Minibinder variants against a Streptomyces ArsR family transcriptional regulator

The target is an ArsR family transcriptional regulator from Streptomyces: MTKLRERKNNRKAVLRFLYGAVEHNRPEVSGSALRAELGLPDEDLFAACVYLADDGLINVEWTSHRTPAAVSLTHDGIRLMEEREEEGEEGEEREIQE

The starting minibinder is: SLRRQIERVVREIEEAADRAERAELSLEVARRFYEFILRADRRIDRLEYRADEDSEAEERYLRAADRIEEKAEGSPAGQEAFRQFAAEQ

Predicted structure:
Amino acid sequence: MTKLRERKNNRKAVLRFLYGAVEHNRPEVSGSALRAELGLPDEDLFAACVYLADDGLINVEWTSHRTPAAVSLTHDGIRLMEEREEEGEEGEEREIQE
Amino acid sequence: SLRRQIERVVREIEEAADRAERAELSLEVARRFYEFILRADRRIDRLEYRADEDSEAEERYLRAADRIEEKAEGSPAGQEAFRQFAAEQ
């Protein structure tokens, strides 16, 4: 089992990847694409996805081997990422203009 | 307020880290520290999502968690507690 700092970073990486897919009009991502992008051990990917699904931020379709087959953001997950992006953009714009 | 709730959770885990560093770790005590960390993470994670608070507060609680985890990793009881806790996930 990885430390809390790594687990939190893994959860953020999942959300960022899924939101990037939403921005490109791909609301559902295959588990293999997610695995390839993050490069995590399967147990760490499983833990991150279970956590986020339990929080209501993602939907996960599981294989029979406790790995994701398909993953997507929920409405709450999309809203959360939109709010974070809006606040980040405002900060970046302010820094660039100044 | 949400900011006060985040600060309270952060202080709770910092106090737990202080206690962990002073404690002699039995298996039972080490497991309770791991349980505490996971519960605190869930509480603050939900609050941070709403408050977009990701800078100083997050780093403080992660440093406190590092302190607890490092103490546990330095003992056979803590290492065993970690293995048992991981197997339950």
């Amino acid at each position: 089992m990885t430390k809390l700092r790594e687990r939190k970073n893994n959860r953020k990486a999942v959300l960022r990847f899924l939101y990037g897919a939403v921005e490109h009009n791909r609301p559902e991502v295959s588990g293999s694409a997610l695995r390839a992008e993050l490069g995590l051990p399967d147990e760490d990917l499983f833990a991150a996805c279970v956590y986020l699904a339990d929080d209501g931020l993602i939907n996960v379709e599981w294989t029979s081997h406790r790995t994701p087959a398909a993953v997507s953001l929920t409405h709450d997950g999309i809203r959360l990422m939109e709010e974070r992006e809006e606040e980040g953009e405002e900060g970046e714009e302010r820094e660039i203009q100044e | 307020s949400l900011r006060r709730q985040i600060e309270r959770v952060v202080r709770e885990i910092e106090e737990a880290a202080d206690r962990a560093e002073r404690a002699e770790l039995s298996l039972e005590v080490a497991r309770r520290f791991y349980e505490f960390i996971l519960r605190a993470d869930r509480r603050i994670d939900r609050l941070e999502y709403r408050a977009d608070e990701d800078s100083e507060a997050e780093e403080r609680y992660l440093r406190a968690a590092d302190r607890i985890e490092e103490k546990a990793e330095g003992s056979p009881a803590g290492q065993e507690a970690f293995r048992q806790f991981a197997a339950e996930q």

All structures and binding outcomes described here are computed, and none has been measured.

Step 1 makes D41W and D45Y in the binder's second helix. D41 lies against target L4 and forms a salt bridge with R11. D45 pairs with target K8 and R11, hydrogen-bonds to Y51 and sits near the like-charged D55. Predicted binding worsens sharply, and the starting design remains the incumbent. The variant cannot be placed reliably on the target, but removing acids that face basic side chains is a plausible cause.

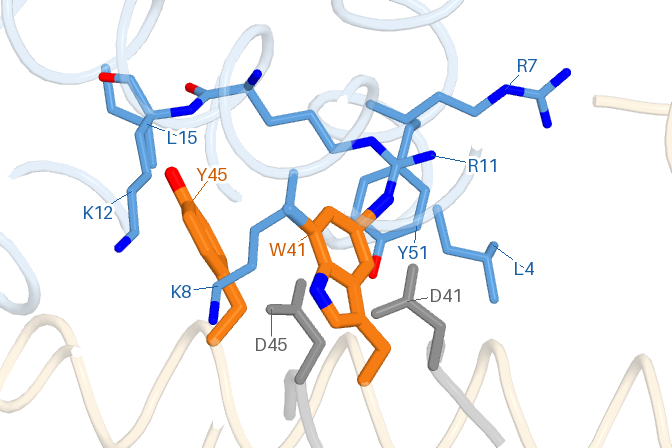
D41W and D45Y near target L4, K8, R11 and Y51, with old side chains in gray, new ones in orange and target residues in blue. Dashes in these pictures mark polar contacts in a single prediction; a bond that most other predictions lack is treated as absent in the text.

Step 2 combines D41W with E69F in the third helix. D41 touches target L4 and R11, while E69 rests on target K3 and hydrogen-bonds to the backbone of L4. The binding outlook is likely negative, and no dependable pose emerges. Neither aromatic ring can reproduce a carboxylate's polar contacts, so either substitution could be responsible.

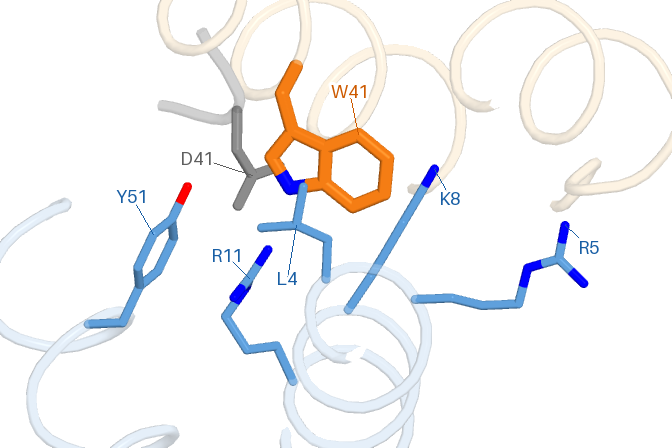
D41W with target L4, R5, K8, R11 and Y51.

Step 3 makes L62Q alone, at a third-helix leucine that packs against target L4 and R5. Predicted affinity is compromised. The binding geometry is left uncertain, but a polar amide is probably a poorer partner than leucine for target L4 and the aliphatic stem of R5.

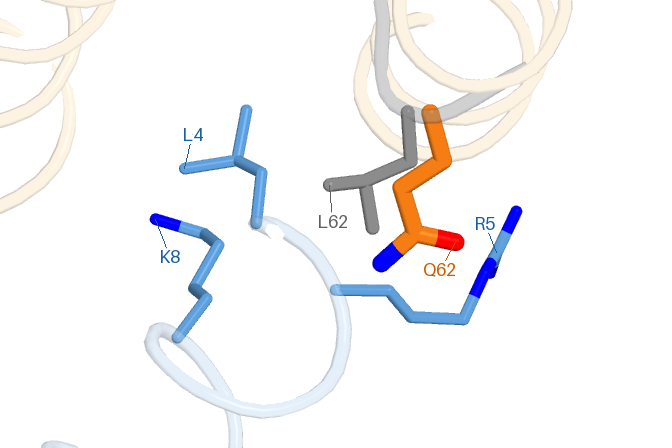
L62Q, overlaid on the earlier design's pose, with target L4, R5 and K8.

Step 4 makes F85L in the fourth helix, where the phenylalanine only grazes target M1. The variant is predicted to be a better binder than the incumbent and takes its place. The leucine touches M1 just as lightly, so the contacts do not explain the gain.

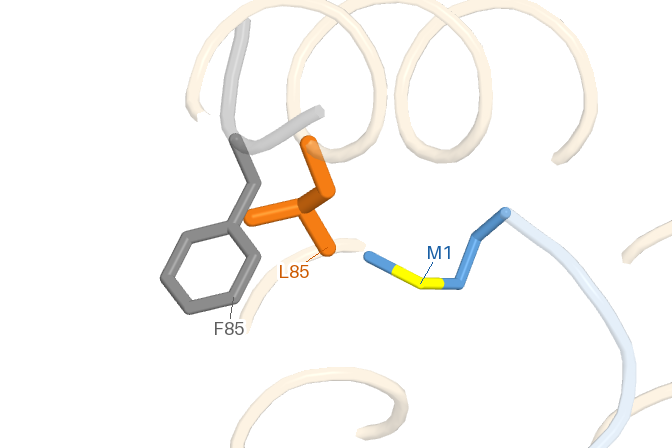
F85L beside target M1.

Step 5 adds R42Y, E69Y and Q89W to the F85L design. R42 leans on target Y51 and pairs with target D54, E69 holds target K3 and the L4 backbone, and Q89 brushes target M1, F46 and R66. The resulting binder is expected to grip far less firmly, and it has no well-defined pose. Losing the polar contacts of binder R42 and E69 may matter most, though the three effects cannot be separated.

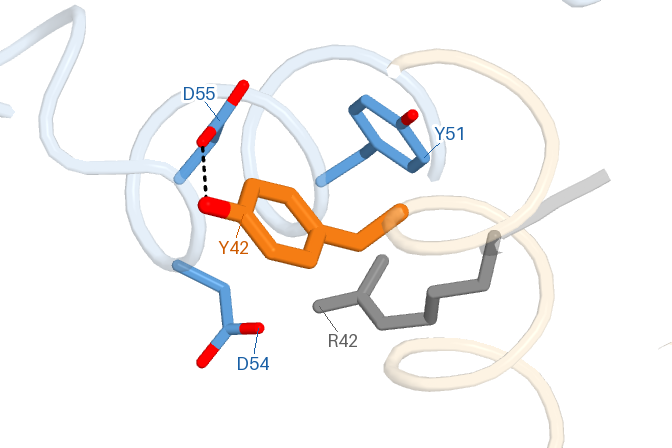
R42Y with target Y51, D54 and D55.

Step 6 makes R4Y and E58W. Binder R4, in the first helix, has no lasting target contact, while E58, in the third, forms a salt bridge with target K12. The modelled interaction is greatly weakened. With no trustworthy placement to inspect, the exchange of that salt bridge for a bulky ring is only a candidate explanation.

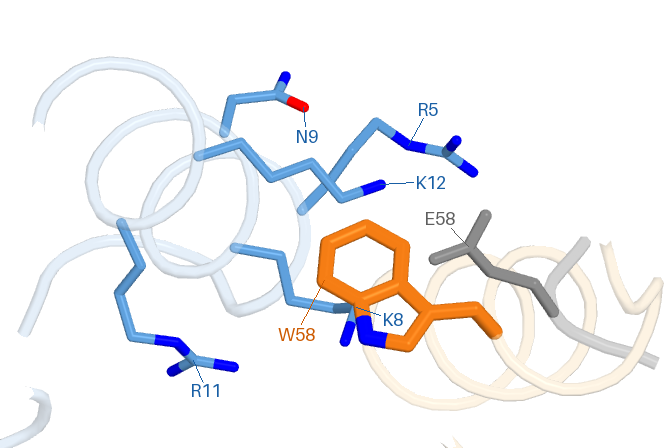
E58W, overlaid on the earlier design's pose, with target R5, K8, N9, R11 and K12.

Step 7 makes D45E, E53V and E73I. D45 engages target R11 and Y51, the loop residue E53 has no regular partner, and E73 pairs with target K3. Computed binding worsens, and the pose is unresolved. Isoleucine cannot keep the salt bridge to K3, and glutamate may be too long for the site that D45 fills, despite having the same charge.

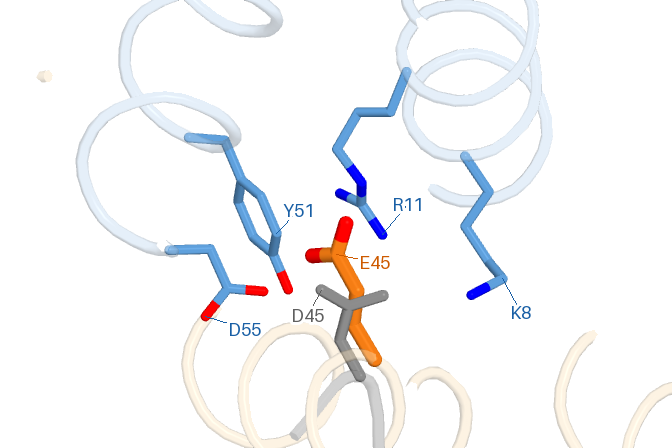
D45E, overlaid on the earlier design's pose, with target K8, R11, Y51 and D55.

Step 8 makes E59D, L62K and F82L. E59 pairs with target R5, L62 sits against target L4, R5 and K8, and F82 covers target M1 and T2. The predicted outlook is strongly negative, with no reliable pose. Lysine at binder position 62 would put a positive charge among basic target residues. That reading agrees with the loss from L62Q, although the two smaller replacements may also contribute.

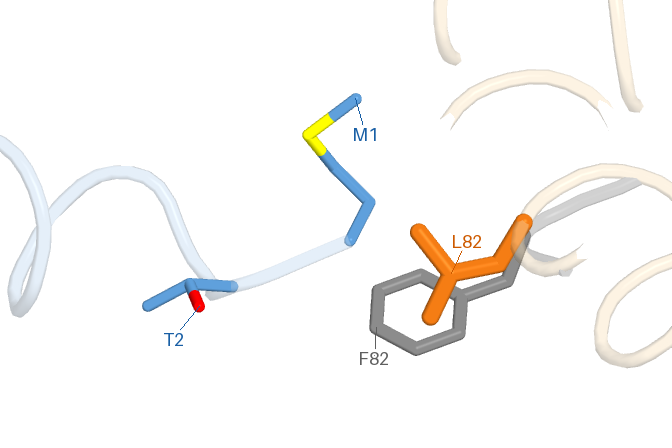
F82L, overlaid on the earlier design's pose, with target M1 and T2.

Step 9 makes D41F, R46A and E53K. D41 contacts target L4 and R11, R46 forms a salt bridge with target D55, and E53 has no settled contact. Expected affinity is severely compromised. The variant's contacts cannot be assigned, but the likely cost is the removal of charge pairs along the second helix.

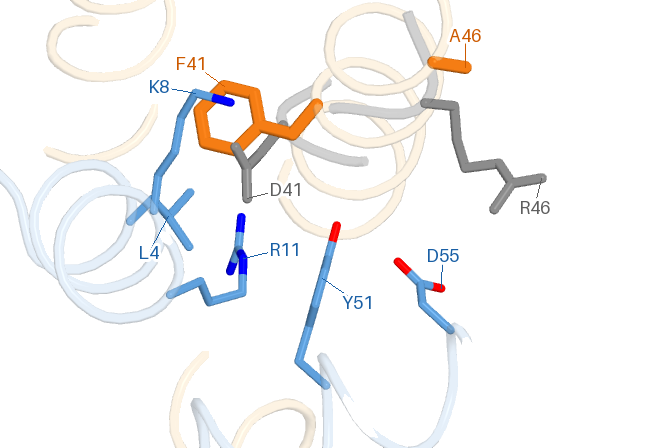
D41F and R46A with target L4, K8, R11, Y51 and D55.

Step 10 makes E58D and E59P, at neighboring glutamates that pair with target K12 and R5 respectively. The variant is modelled as a much worse binder than the incumbent and finds no convincing pose. Aspartate has less reach than glutamate, while proline removes a charge and may distort the third helix. Either could account for the loss.

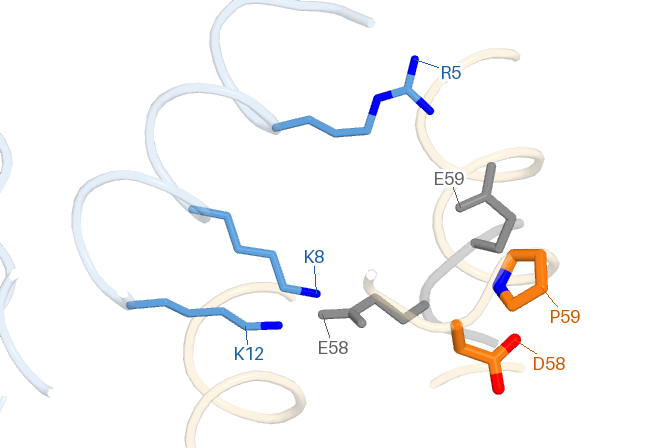
E58D and E59P with target R5, K8 and K12.

Step 11 makes I44F, D52G and R63D. I44, in the second helix, has no consistent target contact. D52, in the following loop, pairs with target R84, and R63, in the third helix, just reaches target R5. This binder is predicted to grip far more firmly and becomes the incumbent, with F85L retained.

The pose shifts. D63 forms a salt bridge with target R5, F44 grazes target K8, and G52 has no stable contact. Binder Y49 now packs against and hydrogen-bonds to target D55, and binder E53 settles on target R84. Replacing a positive charge with a negative one beside R5 is an appealing explanation, but a more flexible loop or altered helix packing could also help, and no variant isolates them.

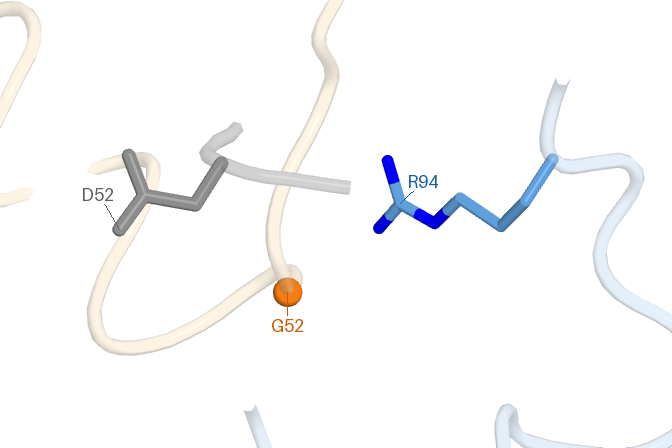
D52G, with the old binder overlaid on the new pose, and target R94.

Step 12 makes D54K in the binder's loop, at an aspartate with no persistent target contact. The computed interaction is greatly weakened. The lysine finds no partner either. Binder E48 gains a salt bridge with target K8, but binder Y49 loses its hydrogen bond and packing with target D55, which suggests an indirect effect through the loop.

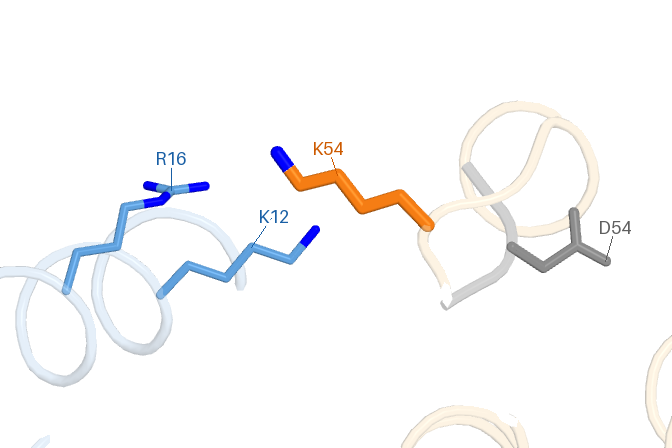
D54K, with the old binder overlaid on the new pose, and target K12 and R16.

Step 13 makes D54Y at the same noncontacting binder aspartate. Predicted binding worsens sharply. The tyrosine makes no lasting contact, binder E48 again pairs with target K8, and Y49 again lets go of target D55. Binder E53 also leaves target R84. Since a basic and a neutral replacement behave alike, the loss of the aspartate probably matters, perhaps for loop shape or overall charge.

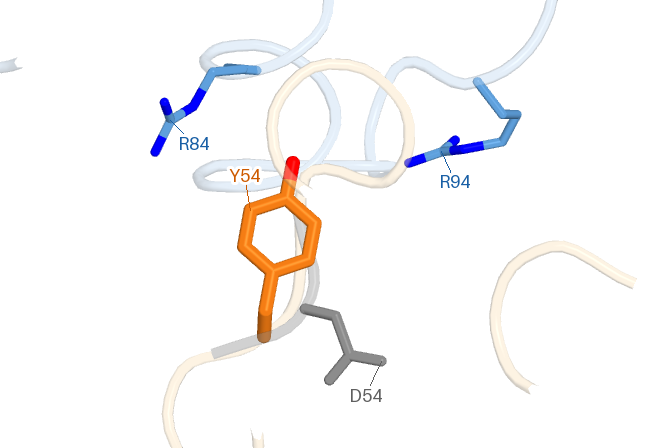
D54Y with target R84 and R94.

Step 14 makes E53K and E56L. E53 rests on target R84, and E56, early in the third helix, has no regular target partner. The binding outlook is likely neutral, and the incumbent stays. K53 hydrogen-bonds through its backbone to target E87, while L56 remains unengaged. These positions seem tolerant, which hints that E53K was not the main problem in step 9, although that was a different background.

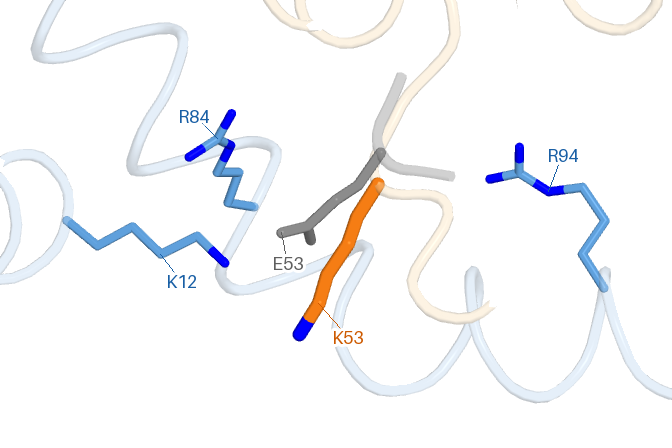
E53K with target K12, R84 and R94.

Step 15 makes E58W and E73Y. E58 lies along target K8 and pairs with K12, and E73 pairs with target K3. Modelled affinity is heavily compromised. In a shifted pose, W58 packs against target K8 and K12, and Y73 against target M1. Binder R46 gains a hydrogen bond to the backbone of target D55, and E69 gains a salt bridge with target R7. However, binder I37 leaves target L4, and R42 and Y49 lose their polar bonds to target D55. Aromatic packing appears to be a poor exchange for the salt bridges at the ends of the third helix.

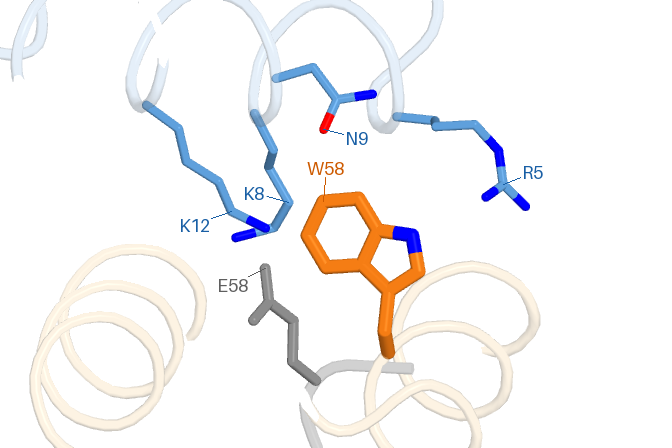
E58W with target R5, K8, N9 and K12.

Step 16 makes E69R, E73G and A86V. E69 contacts target K3 and the L4 backbone, E73 pairs with that same lysine, and A86 touches target M1. The variant is predicted to bind far worse than the incumbent, and its position on the target is uncertain. Removing both acids near K3 while adding an arginine probably turns attraction into repulsion, and glycine may also loosen the helix.

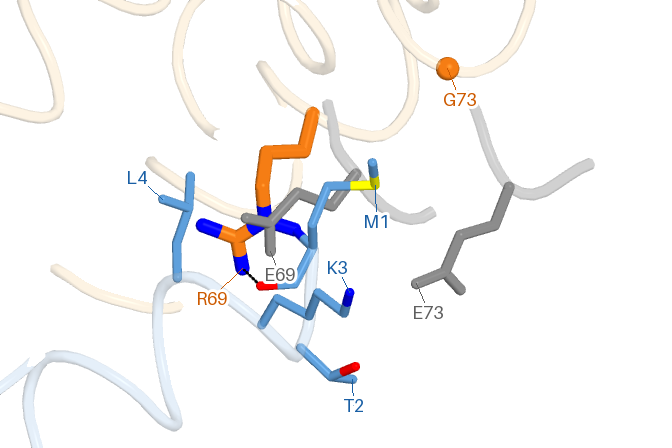
E69R and E73G with target M1, T2, K3 and L4.

Step 17 makes I37W alone, at a second-helix isoleucine that packs against target L4. The expected grip is much less firm. No clear pose is available, but tryptophan is probably too large for a space where several binder side chains already surround L4.

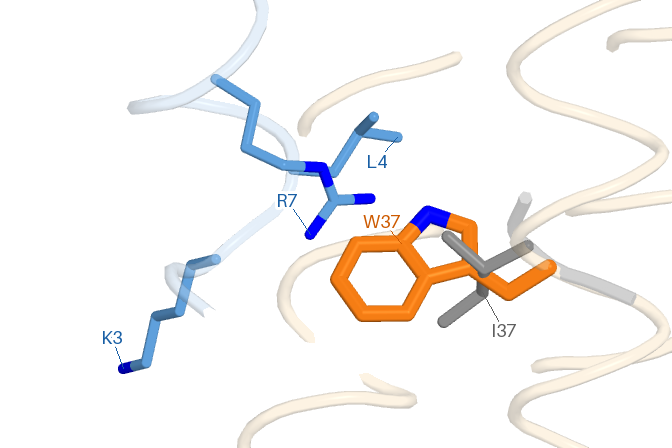
I37W, overlaid on the earlier design's pose, with target K3, L4 and R7.

Step 18 makes R3Q and Y61F. Binder R3, in the first helix, has no sustained target contact, and Y61 packs against target L4. The predicted interaction is strengthened, and both substitutions are kept. Q3 remains unengaged and F61 still packs against L4, so the contacts do not explain the gain. Dropping a hydroxyl near a hydrophobic site might help, as might reducing positive charge against a basic target surface.

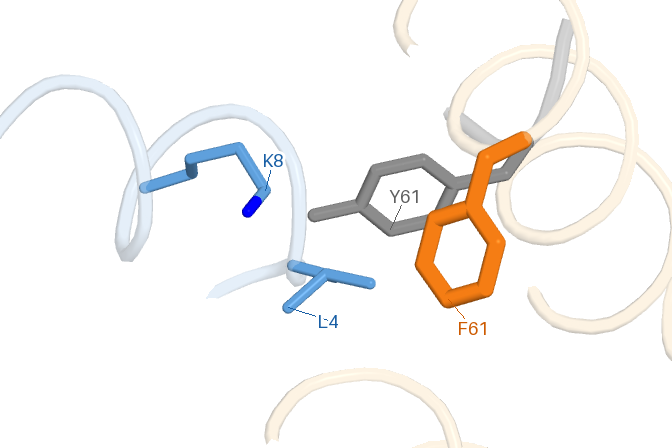
Y61F with target L4 and K8.

The best design overall carries R3Q, I44F, D52G, Y61F, R63D and F85L. It is predicted to bind far better than the start, with a confidently modelled interface. Its sequence is: SLQRQIERVVREIEEAADRAERAELSLEVARRFYEFILRADRRFDRLEYRAGEDSEAEERFLDAADRIEEKAEGSPAGQEAFRQLAAEQ

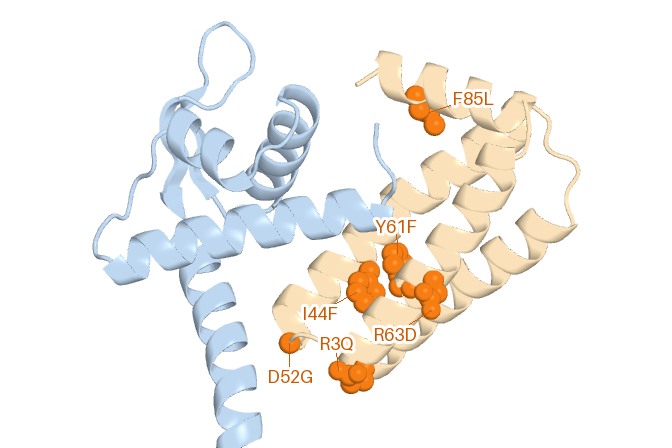
The whole final complex, with the target in pale blue, the binder in pale orange and side chains that differ from the start as orange spheres.

The predictions favor a close-fitting hydrophobic pocket around target L4, built from binder I37, F61, L62 and A65, with F82 and A86 covering target M1. Single substitutions argue against a very large side chain at 37 and a polar one at 62, and they prefer leucine to phenylalanine at 85.

Around that pocket, the predictions favor acids facing the target's basic N-terminal region. Binder D41 and D45 meet target K8 and R11, E58 meets target K12, and E59, D63 and D66 gather around target R5. Binder E73 pairs with target K3, while E69 bonds to the L4 backbone. Every variant that alters 41, 45, 58, 59, 69 or 73 fares worse, even when the charge is kept, although each of those variants carries more than one substitution.

Near target D55 the preferred charge reverses. Binder R42 and R46 supply salt bridges, and Y49 adds a hydrogen bond while packing against target L57 and L80. In the adjoining binder loop, the models favor keeping D54 despite its lack of direct contact, whereas positions 53 and 56 look more permissive. Above all, the predictions argue against trading paired charges for large aromatics, crowding target L4, or placing positive side chains opposite the target's lysines and arginines.